# Fitting a minibinder to a Crp/Fnr family transcriptional regulator

The surface covered on this Crp/Fnr family transcriptional regulator from Pseudomonadota runs along a helical face rich in nonpolar side chains and extends onto neighbouring strands and loops, where charged and hydrophobic groups mix. A 79-residue minibinder lays its second helix along the helical face and its third against the strands and loops.

Target sequence: MDQDLKAVHKAPLFSGLFPEELERLLAHARRRTLKAHETLFAEGDKARAFYFIVEGSVRLYRLSPQGDEKVIEILMAGQTFGEAVVFLGGHYPVYAATLSDAALVEIPTDDFVRVLKANGEIALRMLAGISMRLHQLINDVQALTLETAGQRVAGYLLDQCPADAHAADVHIQVHKNVVASRLGVKPETFSRVLATLRDLGLISVAGNDIHIADRARLVRWRDQAGPGSGS

Starting binder sequence: SLEKFISILFELSEKFQKKVSSKKLSFEDFLFELIAFLSNAEKILRAYYKYLKNKNKNGDDDDEEEEADETMKFYASNF

The two are predicted to dock like this:
Amino acid sequence: MDQDLKAVHKAPLFSGLFPEELERLLAHARRRTLKAHETLFAEGDKARAFYFIVEGSVRLYRLSPQGDEKVIEILMAGQTFGEAVVFLGGHYPVYAATLSDAALVEIPTDDFVRVLKANGEIALRMLAGISMRLHQLINDVQALTLETAGQRVAGYLLDQCPADAHAADVHIQVHKNVVASRLGVKPETFSRVLATLRDLGLISVAGNDIHIADRARLVRWRDQAGPGSGS
Amino acid sequence: SLEKFISILFELSEKFQKKVSSKKLSFEDFLFELIAFLSNAEKILRAYYKYLKNKNKNGDDDDEEEEADETMKFYASNF
Repeated sequence: MDQDLKAVHKAPLFSGLFPEELERLLAHARRRTLKAHETLFAEGDKARAFYFIVEGSVRLYRLSPQGDEKVIEILMAGQTFGEAVVFLGGHYPVYAATLSDAALVEIPTDDFVRVLKANGEIALRMLAGISMRLHQLINDVQALTLETAGQRVAGYLLDQCPADAHAADVHIQVHKNVVASRLGVKPETFSRVLATLRDLGLISVAGNDIHIADRARLVRWRDQAGPGSGS
Repeated sequence: SLEKFISILFELSEKFQKKVSSKKLSFEDFLFELIAFLSNAEKILRAYYKYLKNKNKNGDDDDEEEEADETMKFYASNF
């Protein structure tokens, strides 16, 4: 119960709330335990609750006319689902079934709505919390895009170097827009990556001539520029 | 598919604007609609983030792009 509330508190919908506010919203929430492959609700069922996954995984899916499952999404511990029912007029738009043994927090819709409407300050903190999570997720997307561009640009430079060289000079014989297009990056992104590499001391740039002072450092930077690097 | 992601977010935003413009809403009802809108936007953005993360690790995969597009469209269509 208290440990379930700590897990729920981390979800985007709830992360902006004070603990006592969360307790009021979830006063009638209940833990549910399901075995793998149990149906939680069917498309079209009247929706009286939404859910948070404490442990395990859940799939959301629709059935084709032939009875084949079309998976919409697979959800893991830490995620909510079914909360759109608060605003859709009360029927689940998909099936939900467990993929594994699972523990869920079941949150009654009517009680949740009643408490939230009576407490506008809770609603405002909820908005602030999810807005902050959206901002962070946008930043994470931007970081992945730059890191991908960085890997491509660094790889291009390294392909021009002998593998056994400590240092190398690379001459770009074509316009930078052509190189950027070949690498699948925008010209301004290509220039920004070069500036970043220069500022980190990994390259020197003089017109179309690029000096790589330490090939191994550039290789390590490229290999570490994937997901999980700081923004 | 950045273009698809942008198109889907635009669809969600248009639906939100229609919902709040076509009714007389109390402040509390507006807050509910805004929470629902932002919750769906978060799920759409999360699906796009997952696609990008997989693309960076594994390269382009048309099946994974199609799955991500379908997930994003689900959350926009059912708002």

All structures and changes in binding described here are computed, not measured. Each step alters the current lead, the best design so far, and every change refers to a binder position.

## The patch around target F87 and L127

Step 1 is E28K+F32H. Binder E28 grazes target K117, while F32 rests against target F87, V113, L116 and K117. The variant is predicted to bind the target worse. K28 gains a hydrogen bond to the backbone of target K117, but H32 keeps only L116 and K117. The smaller, more polar ring probably covers this patch poorly, although the two changes are not separated.

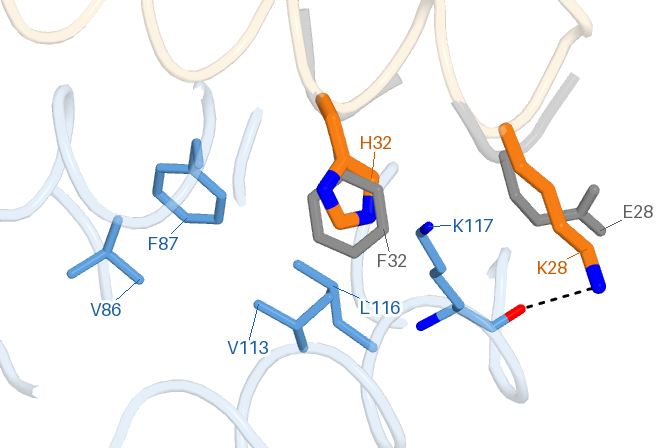
F32H and E28K beside target F87, V113, L116 and K117, with old side chains gray, new ones orange and target residues blue. Each close-up shows one of several predicted models, with close polar atoms joined by dashes; only those that persist from model to model count as bonds in the text.

Step 2, Y48F+E64V, alters a tyrosine lying on target V141 and a helix 3 glutamate with no steady partner. Against the target, the modelled variant performs on par with the current lead, which stays. F48 still meets V141 and V64 makes no lasting contact, suggesting that the tyrosine hydroxyl is dispensable.

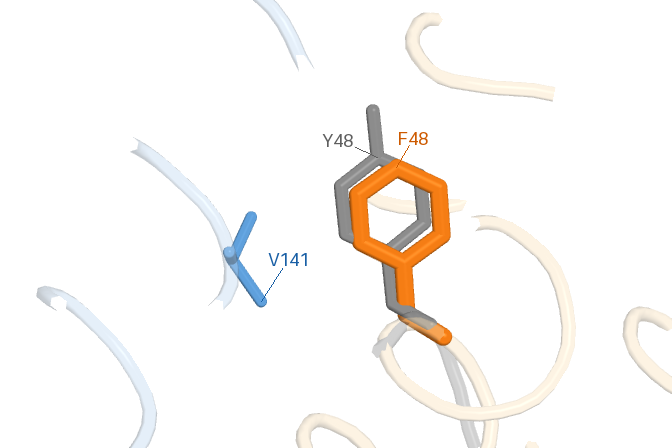
Y48F beside target V141.

Step 3, L34P, replaces a helix 2 leucine that touches target L127. Predicted engagement is comparable, and the change is not kept. Proline also touches L127, while binder D29 loses its salt bridge to target K117 and binder E28 settles against that lysine. Proline usually strains a helix, but no net penalty appears here.

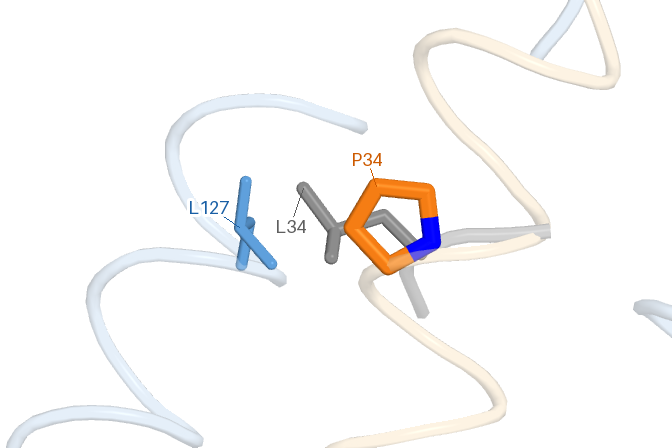
L34P beside target L127.

Step 4, L34F+A36G, changes the same leucine and an alanine resting on target F87. The variant is expected to show stronger binding and becomes the current lead. F34 stays on target L127, and G36 hardly reaches F87. A larger nonpolar side chain might cover L127 better, but the contacts do not clearly explain the gain.

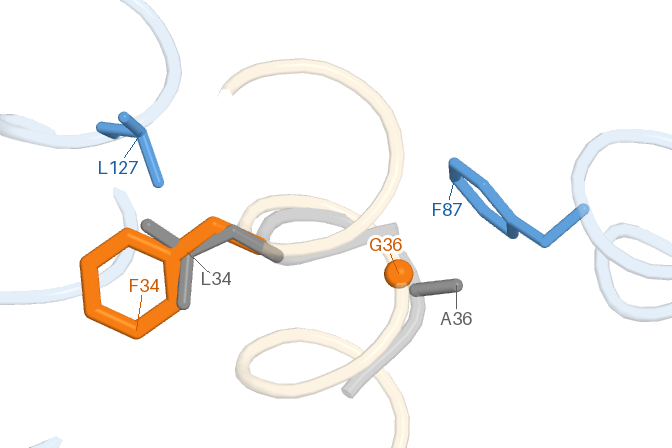
L34F and A36G beside target F87 and L127.

Step 5 is F32E+I35M. Binder F32 now contacts target V86, F87, V113, L116 and K117, and I35 contacts target F87, A123, M126 and L127. The variant is predicted to bind far worse and is dropped. No reliable bound arrangement emerges. Burying a carboxylate among nonpolar groups is a plausible cause, though methionine may contribute.

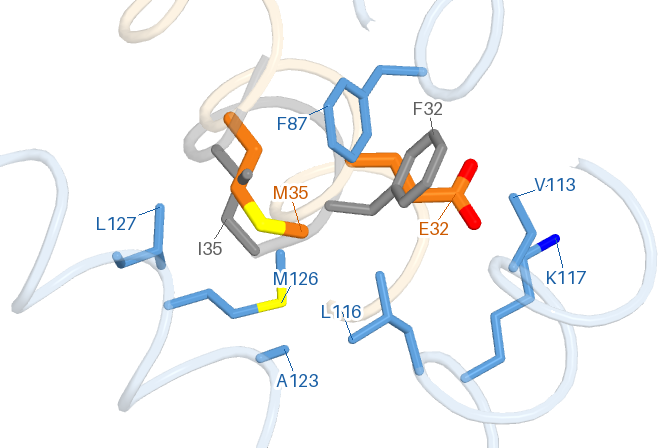
F32E and I35M among target F87, V113, L116, M126 and L127.

Step 6, E28Y+F32L, again replaces the glutamate near target K117 and the ring spanning the patch. Against the target, the variant is computed to perform worse than the current lead. Y28 reaches target G120, but L32 holds only L116 and K117. Leucine and histidine give up much the same contacts, so position 32 seems to need reach as well as hydrophobicity.

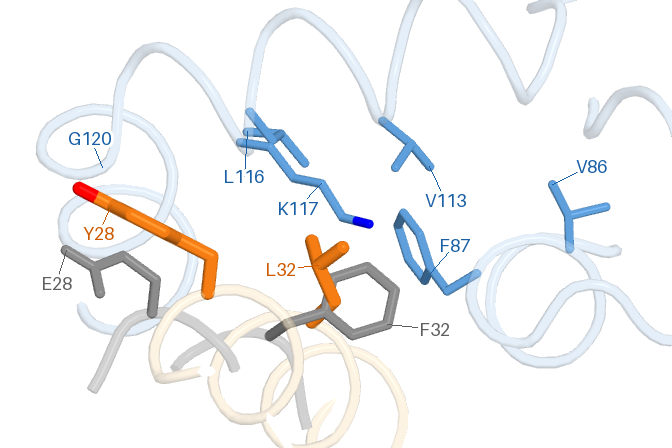
F32L and E28Y beside target F87, V113, L116, K117 and G120.

Step 7, K24H+F34L, alters a loop lysine with no steady target contact and restores leucine against target L127. Modelled engagement is comparable, so the current lead keeps F34. L34 retains the L127 contact, while binder L38 loses its own. This cautions against crediting phenylalanine alone for step 4.

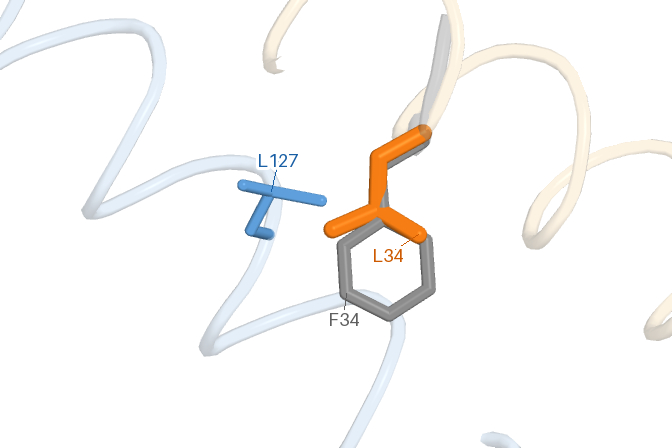
F34L beside target L127.

## The middle of the helical face and its flanks

Step 8, E42R, reverses the charge of a helix 2 residue lying against target P12 and L134. Binding is expected to be on par with the current lead, and E42 stays. Arginine touches the same pair. Both partners are nonpolar, so the sign of the charge probably matters little.

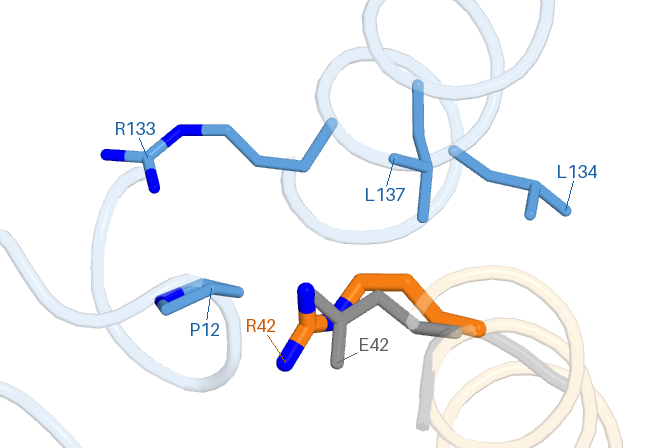
E42R near target P12, R133, L134 and L137.

Step 9 is I35R+K43Y. Binder I35 sits among target F87, A123, M126 and L127, while K43 forms a salt bridge with target E83 and a hydrogen bond to the T80 backbone. The variant is predicted to bind far worse and is discarded. It cannot be placed on the target with confidence. Either a buried charge or the loss of lysine's polar bonds could be responsible.

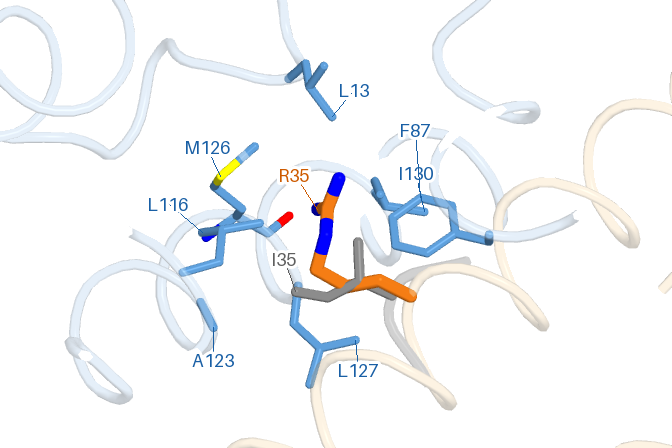
I35R among target L13, F87, A123, M126 and L127.

Step 10, K19R+E70M, changes a helix 1 lysine that skims target F87 and L88 and a helix 3 glutamate that skims target I72. Against the target, predicted performance matches the current lead, and neither change is kept. R19 remains peripheral, and binder M70 leans on target K70 without evident benefit.

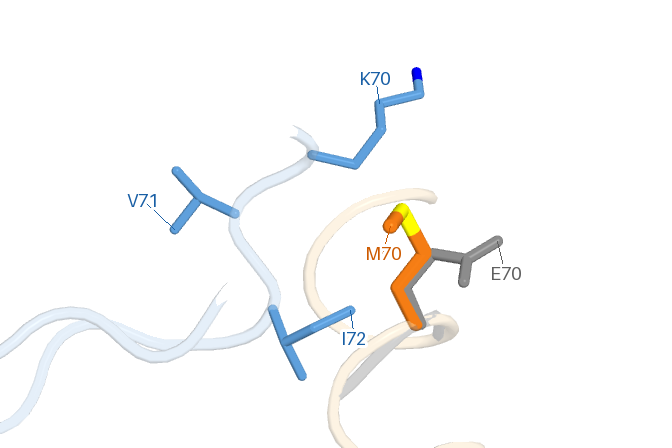
Binder E70M beside target K70, V71 and I72.

Step 11 is I35L+E42F, at the isoleucine bordered by target F87, A123, M126 and L127 and the glutamate on target P12 and L134. Computed engagement improves, making this the current lead. L35 exchanges target A123 for L13, F42 adds target I130, R133 and L137, and binder R46 gains a salt bridge to target E73. An aromatic ring plausibly suits this largely nonpolar stretch better than either charged residue, but leucine may share the credit.

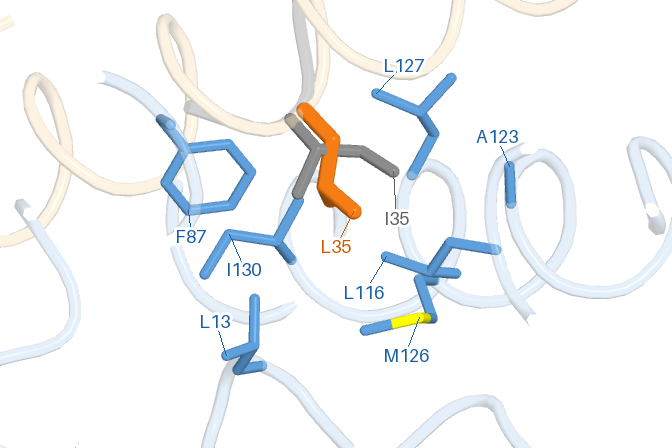
I35L among target L13, F87, A123, M126 and L127.

Step 12 is L45V+K50R. Binder L45 lies on target L137, I138 and V141, and K50 only brushes target I74. The variant is expected to bind more strongly, and both changes are carried forward. V45 contacts target L134 and L137, while R50 forms a salt bridge with target E73 and a hydrogen bond to Q79. These polar bonds offer a likely explanation, although valine's contribution is not isolated.

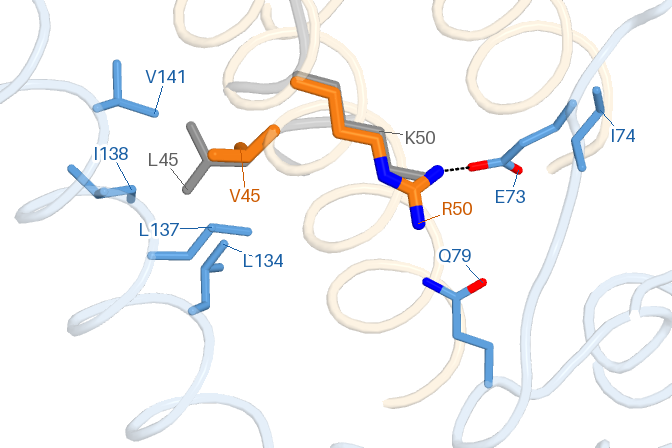
L45V and K50R with target E73, Q79, L134, L137 and I138.

Step 13, G36A, returns a methyl group to a position that scarcely meets target F87. The variant is predicted to bind better and becomes the current lead. A36 nestles against target A84, F87 and L88, and binder E33 also reaches L88. Alanine probably fills a small gap and steadies the helix. A change accepted as half of a pair, as glycine was, is thus worth retesting alone.

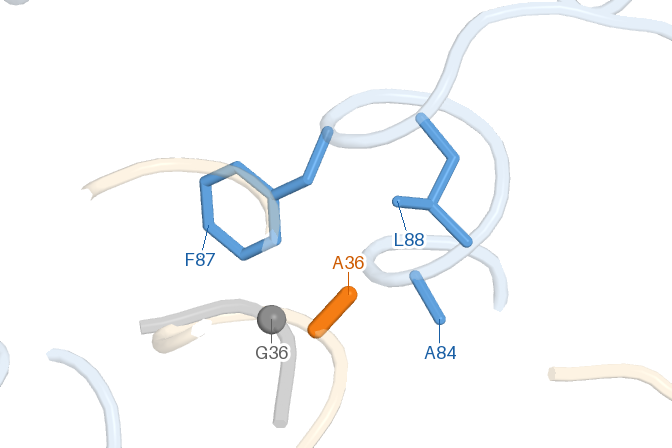
G36A beside target A84, F87 and L88.

## The rim near target T148 and the strand around I72

Step 14 is N56K+T71I. Binder N56 hydrogen-bonds to target T148 and touches P227, while binder T71 hydrogen-bonds to the backbone of target I72 and touches E73. Against the target, the modelled variant performs on par with the current lead and is set aside. K56 instead forms a salt bridge with target E147, and I71 keeps only the E73 contact. The new ion pair may offset the lost hydrogen bonds, or those bonds may contribute little.

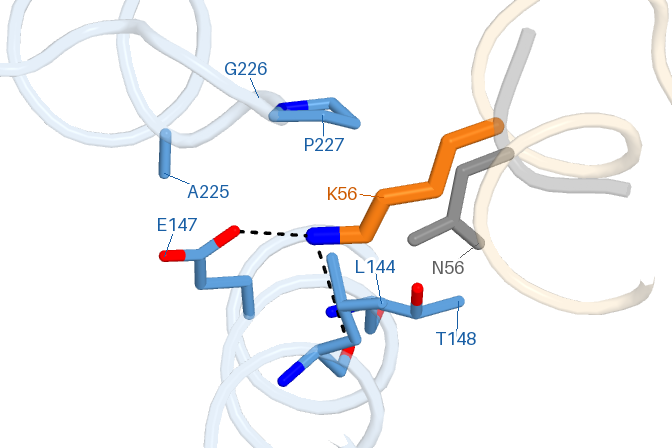
N56K near target L144, E147, T148 and P227.

Step 15 is R46Q+F74P. Binder R46 pairs with target E73 and touches Q79, and binder F74 covers target R62, I72, P93 and V94. Predicted engagement falls sharply, so the current lead stands. Q46 hydrogen-bonds to target Q79 but lacks the salt bridge, and P74 reaches only I72. Lost packing, lost charge pairing and distortion of helix 3 could all contribute.

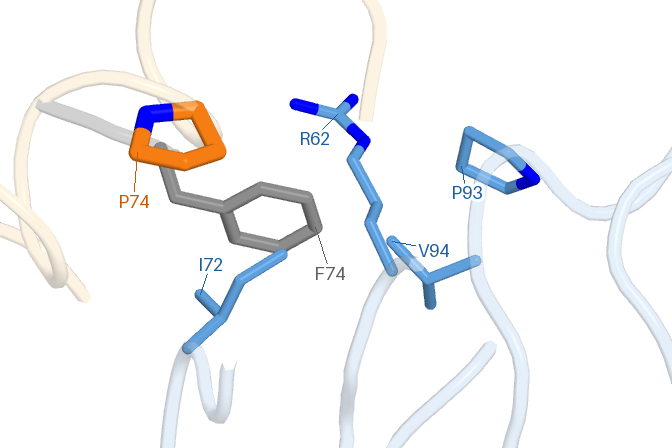
F74P beside target R62, I72, P93 and V94.

Step 16, F74I, changes only the ring covering those same target residues. The variant is expected to show weaker binding and is not kept. Like proline, isoleucine retains just target I72. Because it is nonpolar and fits in a helix, the loss points to the breadth of the aromatic ring as the useful property.

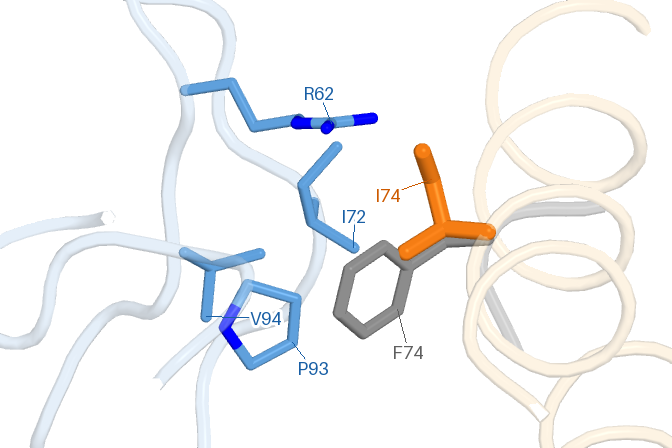
F74I beside target R62, I72, P93 and V94.

Step 17, K23Q+T71I, alters a loop lysine without a steady partner and the threonine bonded to the backbone of target I72. The variant is predicted to bind about equally, leaving the current lead in place. I71 again touches target E73 without the hydrogen bond. Together with step 14, this suggests that the bond is dispensable.

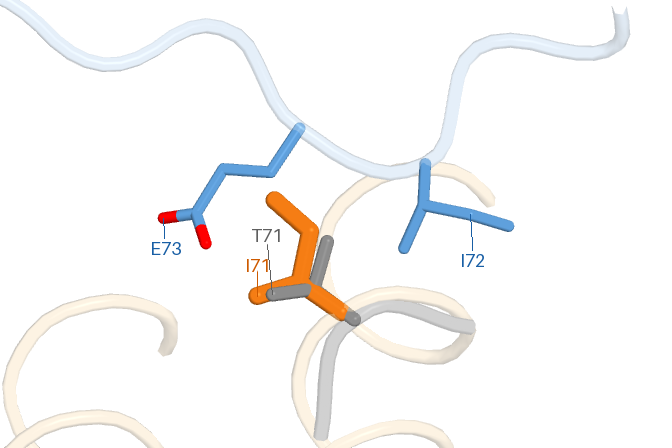
T71I beside target I72 and E73.

## The interface as a whole

The best design is the lead from step 13, carrying L34F+I35L+E42F+L45V+K50R, with A36 restored. It is predicted to bind far better than the starting design, and its interface is modelled with confidence.

Final binder sequence: SLEKFISILFELSEKFQKKVSSKKLSFEDFLFEFLAFLSNAFKIVRAYYRYLKNKNKNGDDDDEEEEADETMKFYASNF

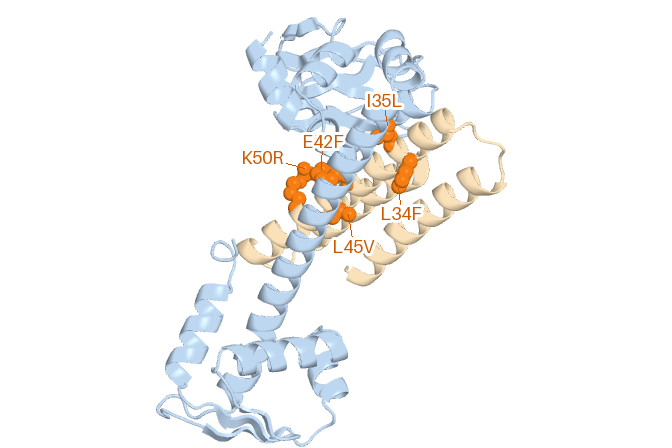
The final complex, with the target pale blue, the binder pale orange and side chains that differ from the start shown as orange spheres.

The predictions favor two aromatic anchors on the binder: F32 against target F87, V113 and L116, and F74 across target R62, I72, P93 and V94. Along helix 2 they favor a nonpolar face, with leucine at 35 together with phenylalanine at 42, and alanine over glycine at 36. Beside that face, the favored design places positive side chains opposite target acids: K43 at E83, and R46 and R50 at E73, with R50 accompanied by valine at 45.

Binder positions 34, 48, 56, 70 and 71 appear tolerant of the replacements tried. The predictions argue against shrinking either aromatic anchor and, on the evidence of paired changes, against charge at 32 or 35, proline at 74, and removal of the salt bridges at 43 and 46.